How do you cover a greasy patch when it is hemmed in by charges of both signs? That is the problem posed by this mostly helical site on a DUF4351 domain-containing protein from Thermotogota. Its leucines and isoleucines offer nonpolar surface, but burying them risks stripping water from the charged side chains next door. The binder is a nanobody, numbered sequentially along its chain. All structures and binding effects here come from computer prediction, not from experiment.

Target sequence: MTLAKRLIDRGMKKGLEMGKADVIWKQMIKKFPNLQAAYLDKLKQLDEIRLDILALELLDIQSEEELKNHLPM

Starting nanobody: EVQLVESGGGLVQPGGSLRLSCAASDYPISDFSMGWYRQAPGKGREFVAAILRVGLLKYADSVKGRFTISRDNSKNTVYLQMNSLRAEDTAVYYCAAIDSRNVLYEYWGQGTQVTVSS

Folding the sequences together gives this model.
């Protein structure tokens, strides 16, 4: 794999992770409208697998305290 | 702390099959998202497959259609069925567990060697 191909693949992977973080953030604020923006910053640091875990667990999270346990600041 | 022990690695010819197992102890795997990663000599560790706590399956593009991840909660074990093996699949395969209740906690096994060679 060439250097150029590796750089393109890295950029595409990061773009997909950022897109997932944005969608998860929108779902979080729909459930908890007063969430601190720091949660978005934390989401942007997560890899795809962790983002997918949170996306699925969010359906069952019922309080900000529970969310804080799943993604500690 | 969950302990993970991989097994089932070995030497196999191209086109062959292997089934890896990852036995977990001390905690039920139903609390975790389980995955397989691999590391070839001189390369970084790469994602292979995962089964999330709720059952969603994920695969790296390079193994899609050839590898199948599964779990048996009654045996507290995760499996990786590897078919149509190729030389580029040669690596140490690691089992990993990510705590679905705190995604910052992760646990790793010691790995099992898979070698695909004539």
């Amino acid at each position: 794999m060439t250097l150029a191909k590796r750089l393109i693949d890295r950029g595409m992977k990061k773009g997909l992770e950022m897109g997932k973080a944005d969608v998860i953030w929108k779902q979080m604020i729909k459930k908890f409208p007063n969430l601190q923006a720091a949660y978005l910053d934390k989401l942007k640091q997560l890899d795809e697998i962790r983002l997918d875990i949170l996306a699925l667990e969010l359906l069952d999270i019922q309080s900000e305290e529970e969310l804080k346990n799943h993604l500690p600041m | 702390e969950v302990q993970l022990v991989e097994s089932g690695g070995g030497l196999v010819q191209p086109g062959g099959s292997l089934r890896l197992s990852c036995a977990a102890s001390d905690y039920p795997i139903s609390d975790f998202s389980m995955g397989w990663y691999r590391q070839a000599p001189g390369k970084g560790r790469e994602f292979v497959a995962a089964i999330l706590r709720v059952g969603l399956l994920k695969y790296a593009d390079s193994v899609k259609g050839r590898f199948t991840i599964s779990r048996d909660n009654s045996k507290n074990t995760v499996y990786l069925q590897m078919n149509s093996l190729r030389a580029e699949d040669t690596a140490v395969y690691y089992c990993a567990a990510i705590d679905s209740r705190n995604v910052l906690y992760e646990y790793w096994g010691q790995g099992t060697q898979v070698t695909v060679s004539s």

At the start, the nanobody's CDR2 lies along target I49, D52, I53 and L56 and pairs with nearby acids, while CDR3 runs from target R50 to H70 and P72. Each variant is compared with its parent, the best design so far.

Changing N to L at position 102, in CDR3, seems to diminish predicted affinity. The parent's asparagine rests against target P72, whereas the variant has no reliable pose. Leucine might look a natural partner for proline, but there are no new contacts to explain the result. The parent stays.

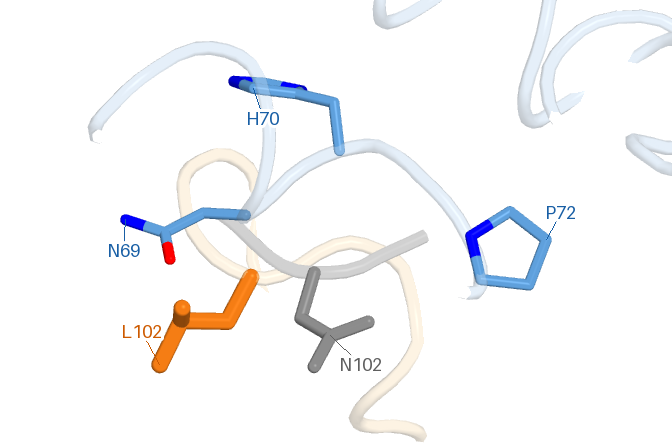
N to L at position 102 near target N69, H70 and P72, with the old side chain gray, the new one orange and target residues blue. In every panel, a dashed line is a polar contact in that particular model; a bond that most other predictions lack is treated as absent in the text.

Against the target, I to W at position 98 with E to D at position 106, both in CDR3, makes for an essentially unchanged binder in the model. Tryptophan keeps isoleucine's contact with target I53 but trades R50 for I49, and aspartate preserves the salt bridge to target R50. Elsewhere, gains and losses may cancel. Neither mutation is kept.

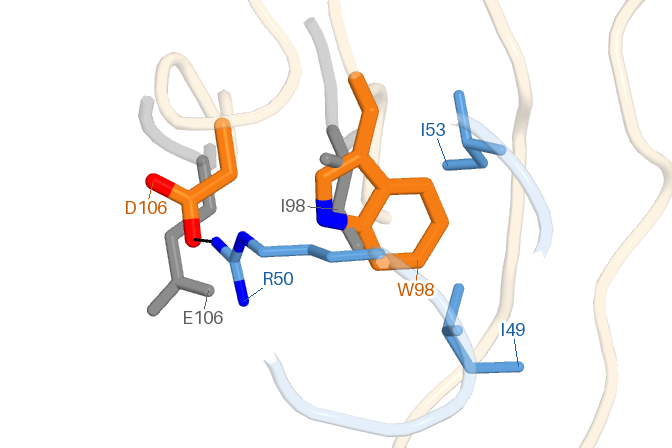
I to W at position 98 and E to D at position 106, with target I49, R50 and I53.

Consider S to T at position 33 with N to F at position 102, which tends to leave predicted binding alone. In CDR1, threonine touches target I53 just as serine does. Phenylalanine sits against target N69 instead of P72, and the backbone hydrogen bond of binder V103 moves from target H70 to N69. This looks like rearrangement without gain, and the parent stands.

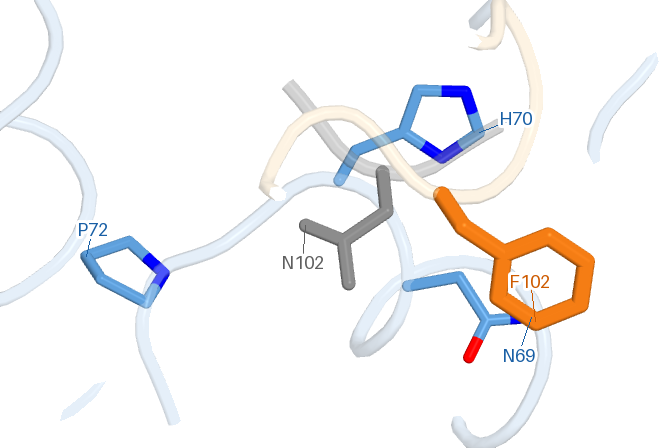
N to F at position 102, with target N69, H70 and P72.

Swapping R to H at position 53, in CDR2, seems to enhance computed affinity. Arginine's salt bridge to target E57 gives way to a hydrogen bond, plus packing against target L56 and E57. The compact ring probably suits a spot where polar and nonpolar surfaces meet, though CDR3 contacts also shift, with binder N102 moving from target P72 to N69. This becomes the parent.

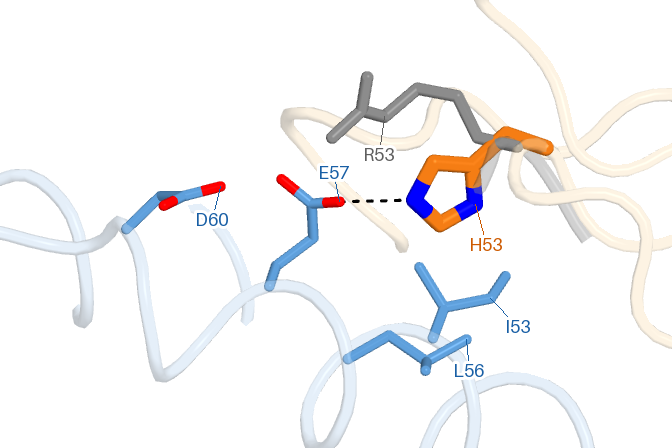
R to H at position 53, with target I53, L56, E57 and D60.

Combining L to S at position 52 with R to T at position 101 makes for a much worse predicted binder. In the parent, the CDR2 leucine grazes target I49, D52, I53 and L56, and the CDR3 arginine has a backbone hydrogen bond to target H70. The variant finds no convincing pose. Losing nonpolar cover could matter, but the mutations cannot be separated, and both are dropped.

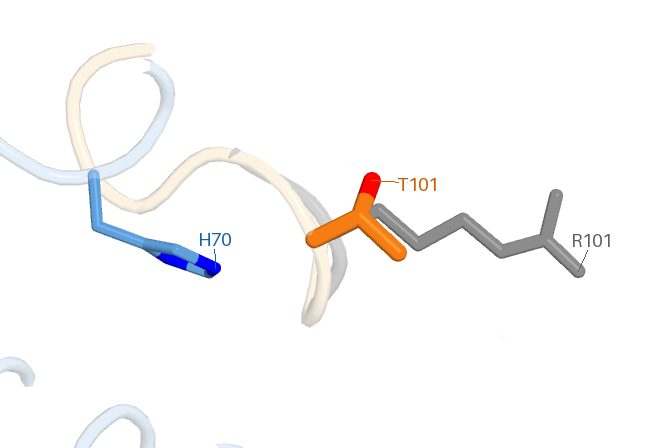
R to T at position 101 near target H70, with the variant overlaid on the earlier design's pose.

Take S to P at position 100 with E to D at position 106, which tends to improve modelled binding. Serine only brushes the target, whereas proline settles against target E57 and may stiffen CDR3. Aspartate, like glutamate, pairs with target R50. The new contact points toward proline without proving it responsible, and both mutations carry forward.

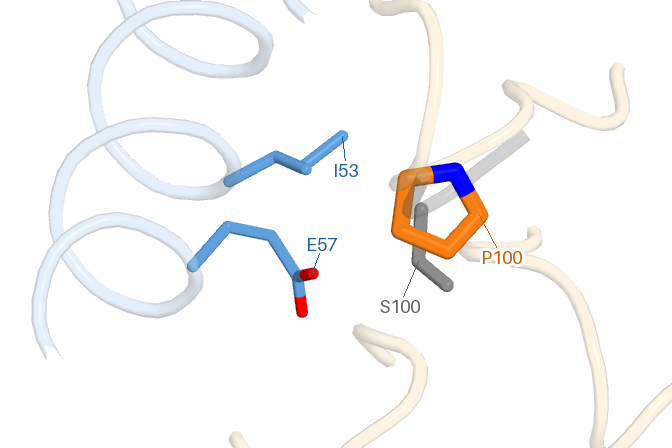
S to P at position 100, with target I53 and E57.

On this parent, I to W at position 98 seems to diminish predicted affinity sharply. Isoleucine lies against target R50 and I53, while tryptophan leaves no dependable pose. The same ring was tolerated earlier, also alongside binder D106, so perhaps H53 and P100 leave the nanobody less able to adjust around it. Isoleucine stays.

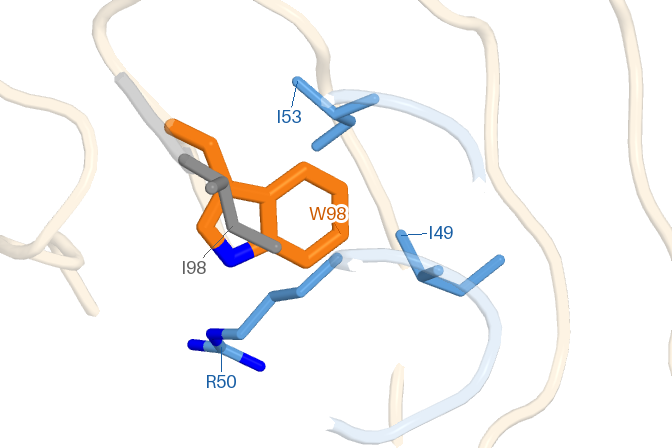
I to W at position 98 near target I49, R50 and I53, with the variant overlaid on the earlier design's pose.

V to R at position 103 with L to F at position 104 makes for a worse binder in the prediction. Valine touches target R50 and I53, and its backbone bonds to R50 and H70. Arginine loses I53, reaches toward target L71 and P72, and bonds through its backbone to N69. Phenylalanine gives up leucine's contact with target P72. Binder S33 and I98 lose contacts too, suggesting that the extra bulk unseats the loop. Both are discarded.

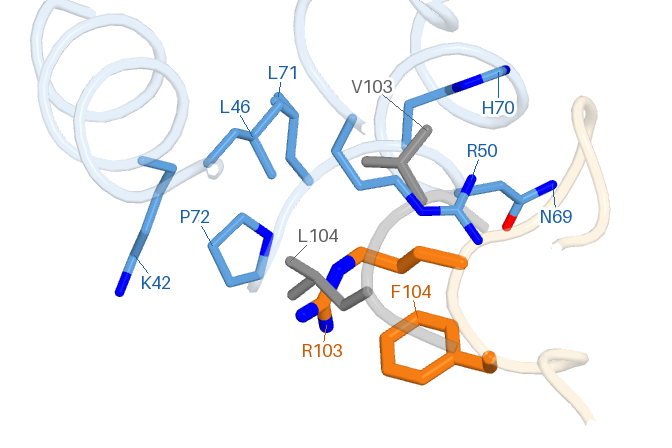
V to R at position 103 and L to F at position 104, with target residues including R50, H70, L71 and P72.

Consider L to M at position 52 with R to S at position 101, which tends to worsen computed binding. Methionine packs against target I49 and D52, which leucine only skims, and serine stays as marginal near target N69 and H70 as arginine. These contacts do not explain the decline. The parent is retained.

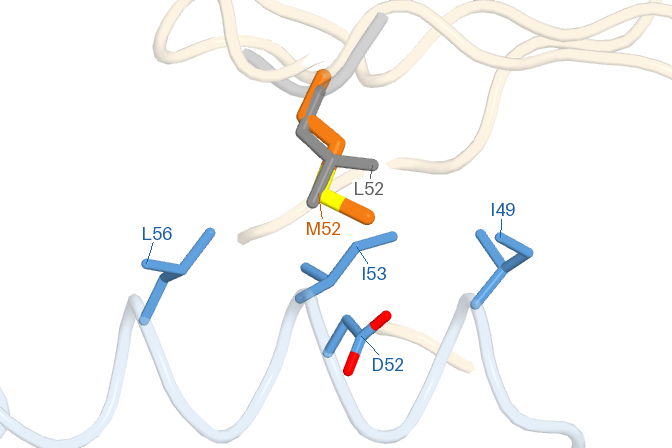
L to M at position 52, with target I49, D52, I53 and L56.

Mutating P to D at position 100 seems to lower predicted affinity. Aspartate keeps proline's contact with target E57 and adds I53, but places a negative charge beside that glutamate. Repulsion, perhaps with a looser loop, is the likely cost, so proline remains.

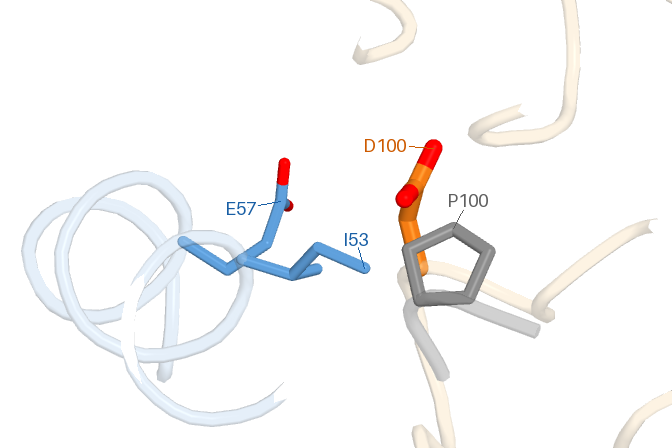
P to D at position 100, with target I53 and E57.

Against the target, L to G at position 52 with N to R at position 102 makes for a far worse modelled binder. The parent has leucine lightly touching the patch around target I53 and asparagine on target P72, but the variant cannot be placed with confidence. As with serine, shrinking position 52 accompanies a lost pose, though again a second mutation shares suspicion. Neither is kept.

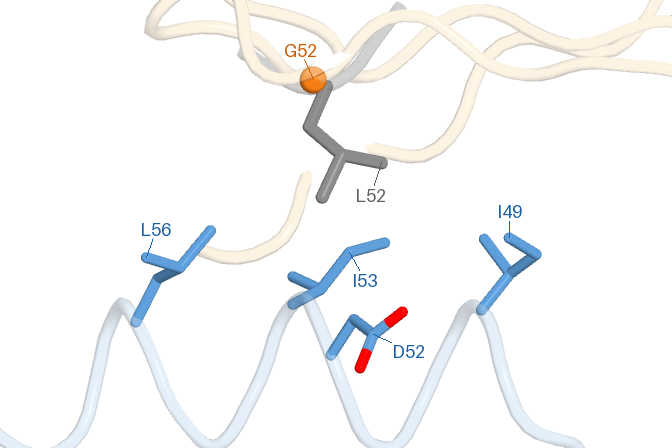
L to G at position 52 near target I49, D52, I53 and L56, with the variant overlaid on the earlier design's pose.

Take R to K at position 101, which tends to improve predicted binding. Arginine makes only glancing contact with target N69 and H70, while lysine forms a salt bridge with target E57. Both are positive, so the gain presumably comes from where lysine can put its charge. This is the new parent.

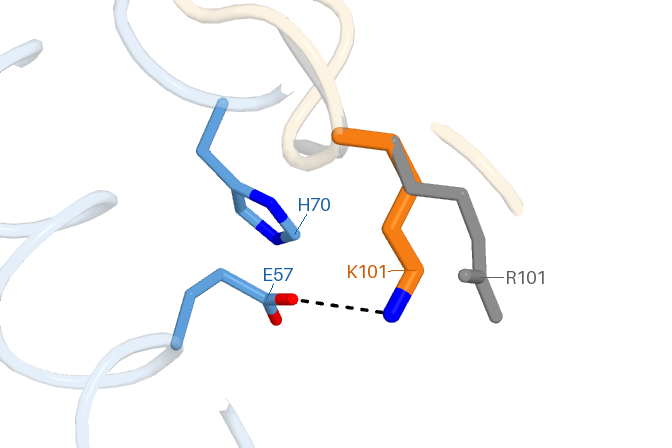
R to K at position 101, with target E57 and H70.

K to T at position 101 with N to V at position 102 seems to diminish computed affinity greatly. Threonine has a backbone hydrogen bond to target H70 but no bridge to E57, and valine touches target N69 instead of P72. Binder K58 also loses its bridge to target E48, and V103 its backbone bond to target H70. The lost ion pairs plausibly contribute, and the parent holds.

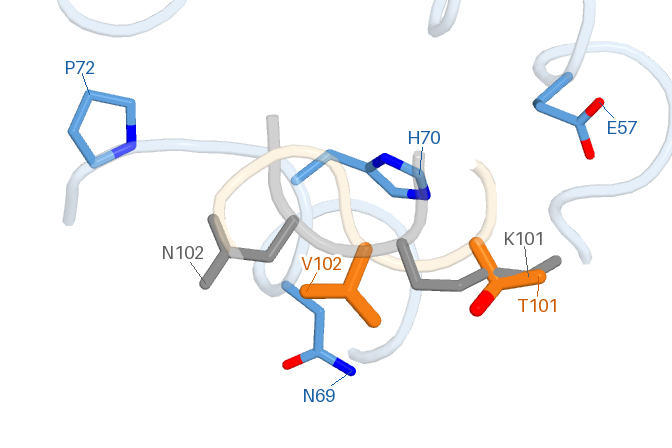
K to T at position 101 and N to V at position 102, with target E57, N69, H70 and P72.

L to F at position 52 with Y to L at position 105 makes for a better predicted binder. Phenylalanine sits firmly on target I49, D52, I53 and L56, seemingly filling space that leucine leaves open, and binder K101 gains a backbone hydrogen bond to target H70. Position 105, in CDR3, has no stable target contact either way, though it could act indirectly. Both mutations carry forward.

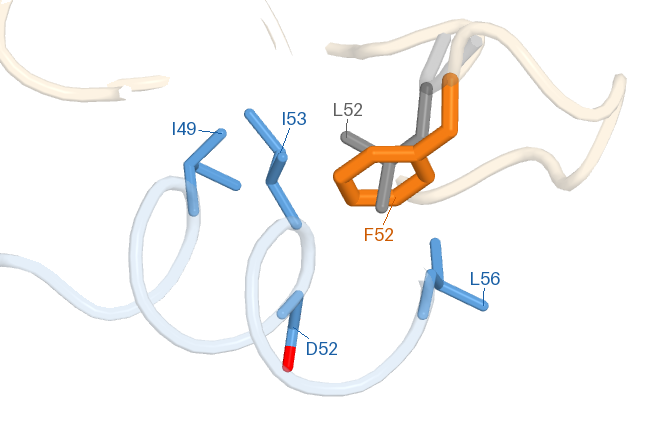
L to F at position 52, with target I49, D52, I53 and L56.

Consider K to T at position 58 with N to G at position 102, which tends to worsen modelled binding severely. The CDR2 lysine bridges target E48 and D52 and lies against I49, despite the like charge of target K20 nearby, while asparagine touches target P72. No trustworthy pose remains. Losing those bridges is a plausible cause, as is a floppier CDR3. Both mutations are rejected.

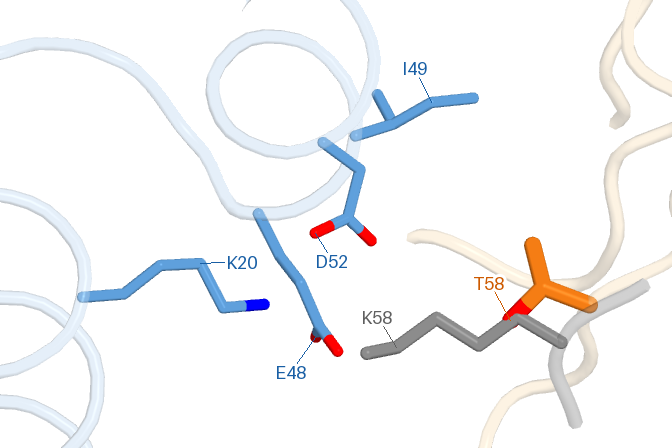
K to T at position 58, with target K20, E48, I49 and D52.

F to Y at position 52 with N to S at position 102 seems to weaken predicted affinity. Tyrosine keeps phenylalanine's packing and adds a hydrogen bond to target D52, while serine trades target P72 for a bond to the N69 backbone. New hydrogen bonds need not repay the cost of removing water from polar groups, which may be the trouble here. The parent stays.

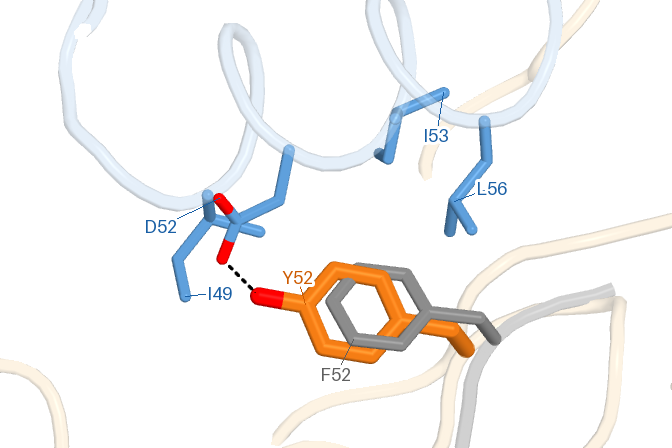
F to Y at position 52, with target I49, D52, I53 and L56.

Against the target, P to F at position 100 with V to A at position 103 makes for a worse computed binder. Phenylalanine touches target E57, as proline does. Alanine keeps target I53 and the backbone bond to R50, but loses valine's packing on R50 and L54, and its other backbone bond slips from target H70 to N69. An underfilled interface is one likely reason. Neither mutation is adopted.

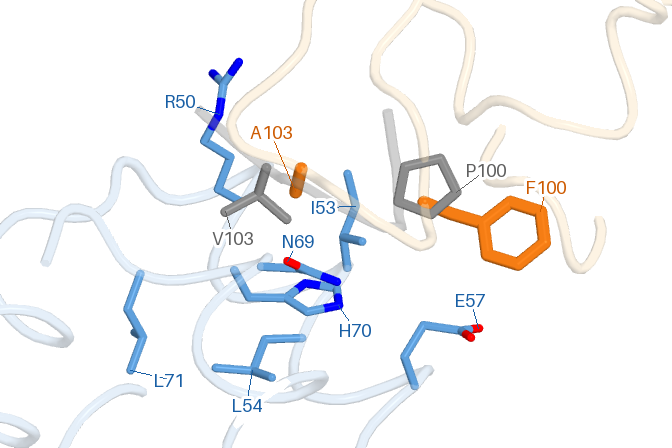
V to A at position 103 and P to F at position 100, with target residues including R50, I53, L54 and E57.

Take F to Y at position 52 with L to V at position 104, which tends to worsen predicted binding. Tyrosine again adds a bond to target D52, and valine retains leucine's contacts with target L71 and P72. However, binder V103 loses target L54, and K101 its backbone bond to target H70. Two declines with tyrosine cast suspicion on its hydroxyl without isolating it. The parent is kept.

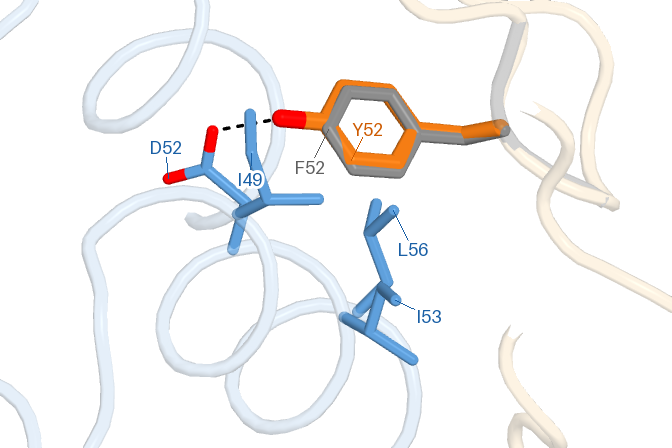
F to Y at position 52 near target I49, D52, I53 and L56, with the old binder overlaid on the new pose.

The best design overall carries F52, H53, P100, K101, L105 and D106. It is predicted to bind far better than the starting nanobody, with a confidently modelled interface.

Final nanobody: EVQLVESGGGLVQPGGSLRLSCAASDYPISDFSMGWYRQAPGKGREFVAAIFHVGLLKYADSVKGRFTISRDNSKNTVYLQMNSLRAEDTAVYYCAAIDPKNVLLDYWGQGTQVTVSS

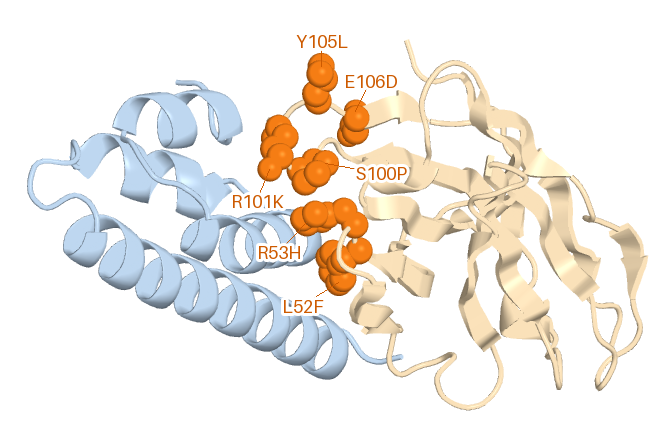
The whole final complex, with the target pale blue, the binder pale orange and side chains that differ from the start as orange spheres.

The predictions favor snug nonpolar cover for target I49, I53, L54 and L56, supplied by phenylalanine at binder position 52, isoleucine at 98 and valine at 103, with support from binder F47 and V54. Around that core, they favor well-placed polar partners: binder K58 for target E48 and D52, an acid at 106 for target R50, and H53 and K101 for target E57, with P100 alongside. At the edge, binder N102 and L104 rest on target P72, while the CDR3 backbone bonds to target H70.

The clearest things to avoid in the binder, each predicted to hurt on its own, are an acid at 100, leucine at 102, and tryptophan at 98 once H53 and P100 are present. Paired mutations also argue, less firmly, against shrinking position 52 or adding a hydroxyl to its ring, resizing 103, or removing either lysine at 58 or 101.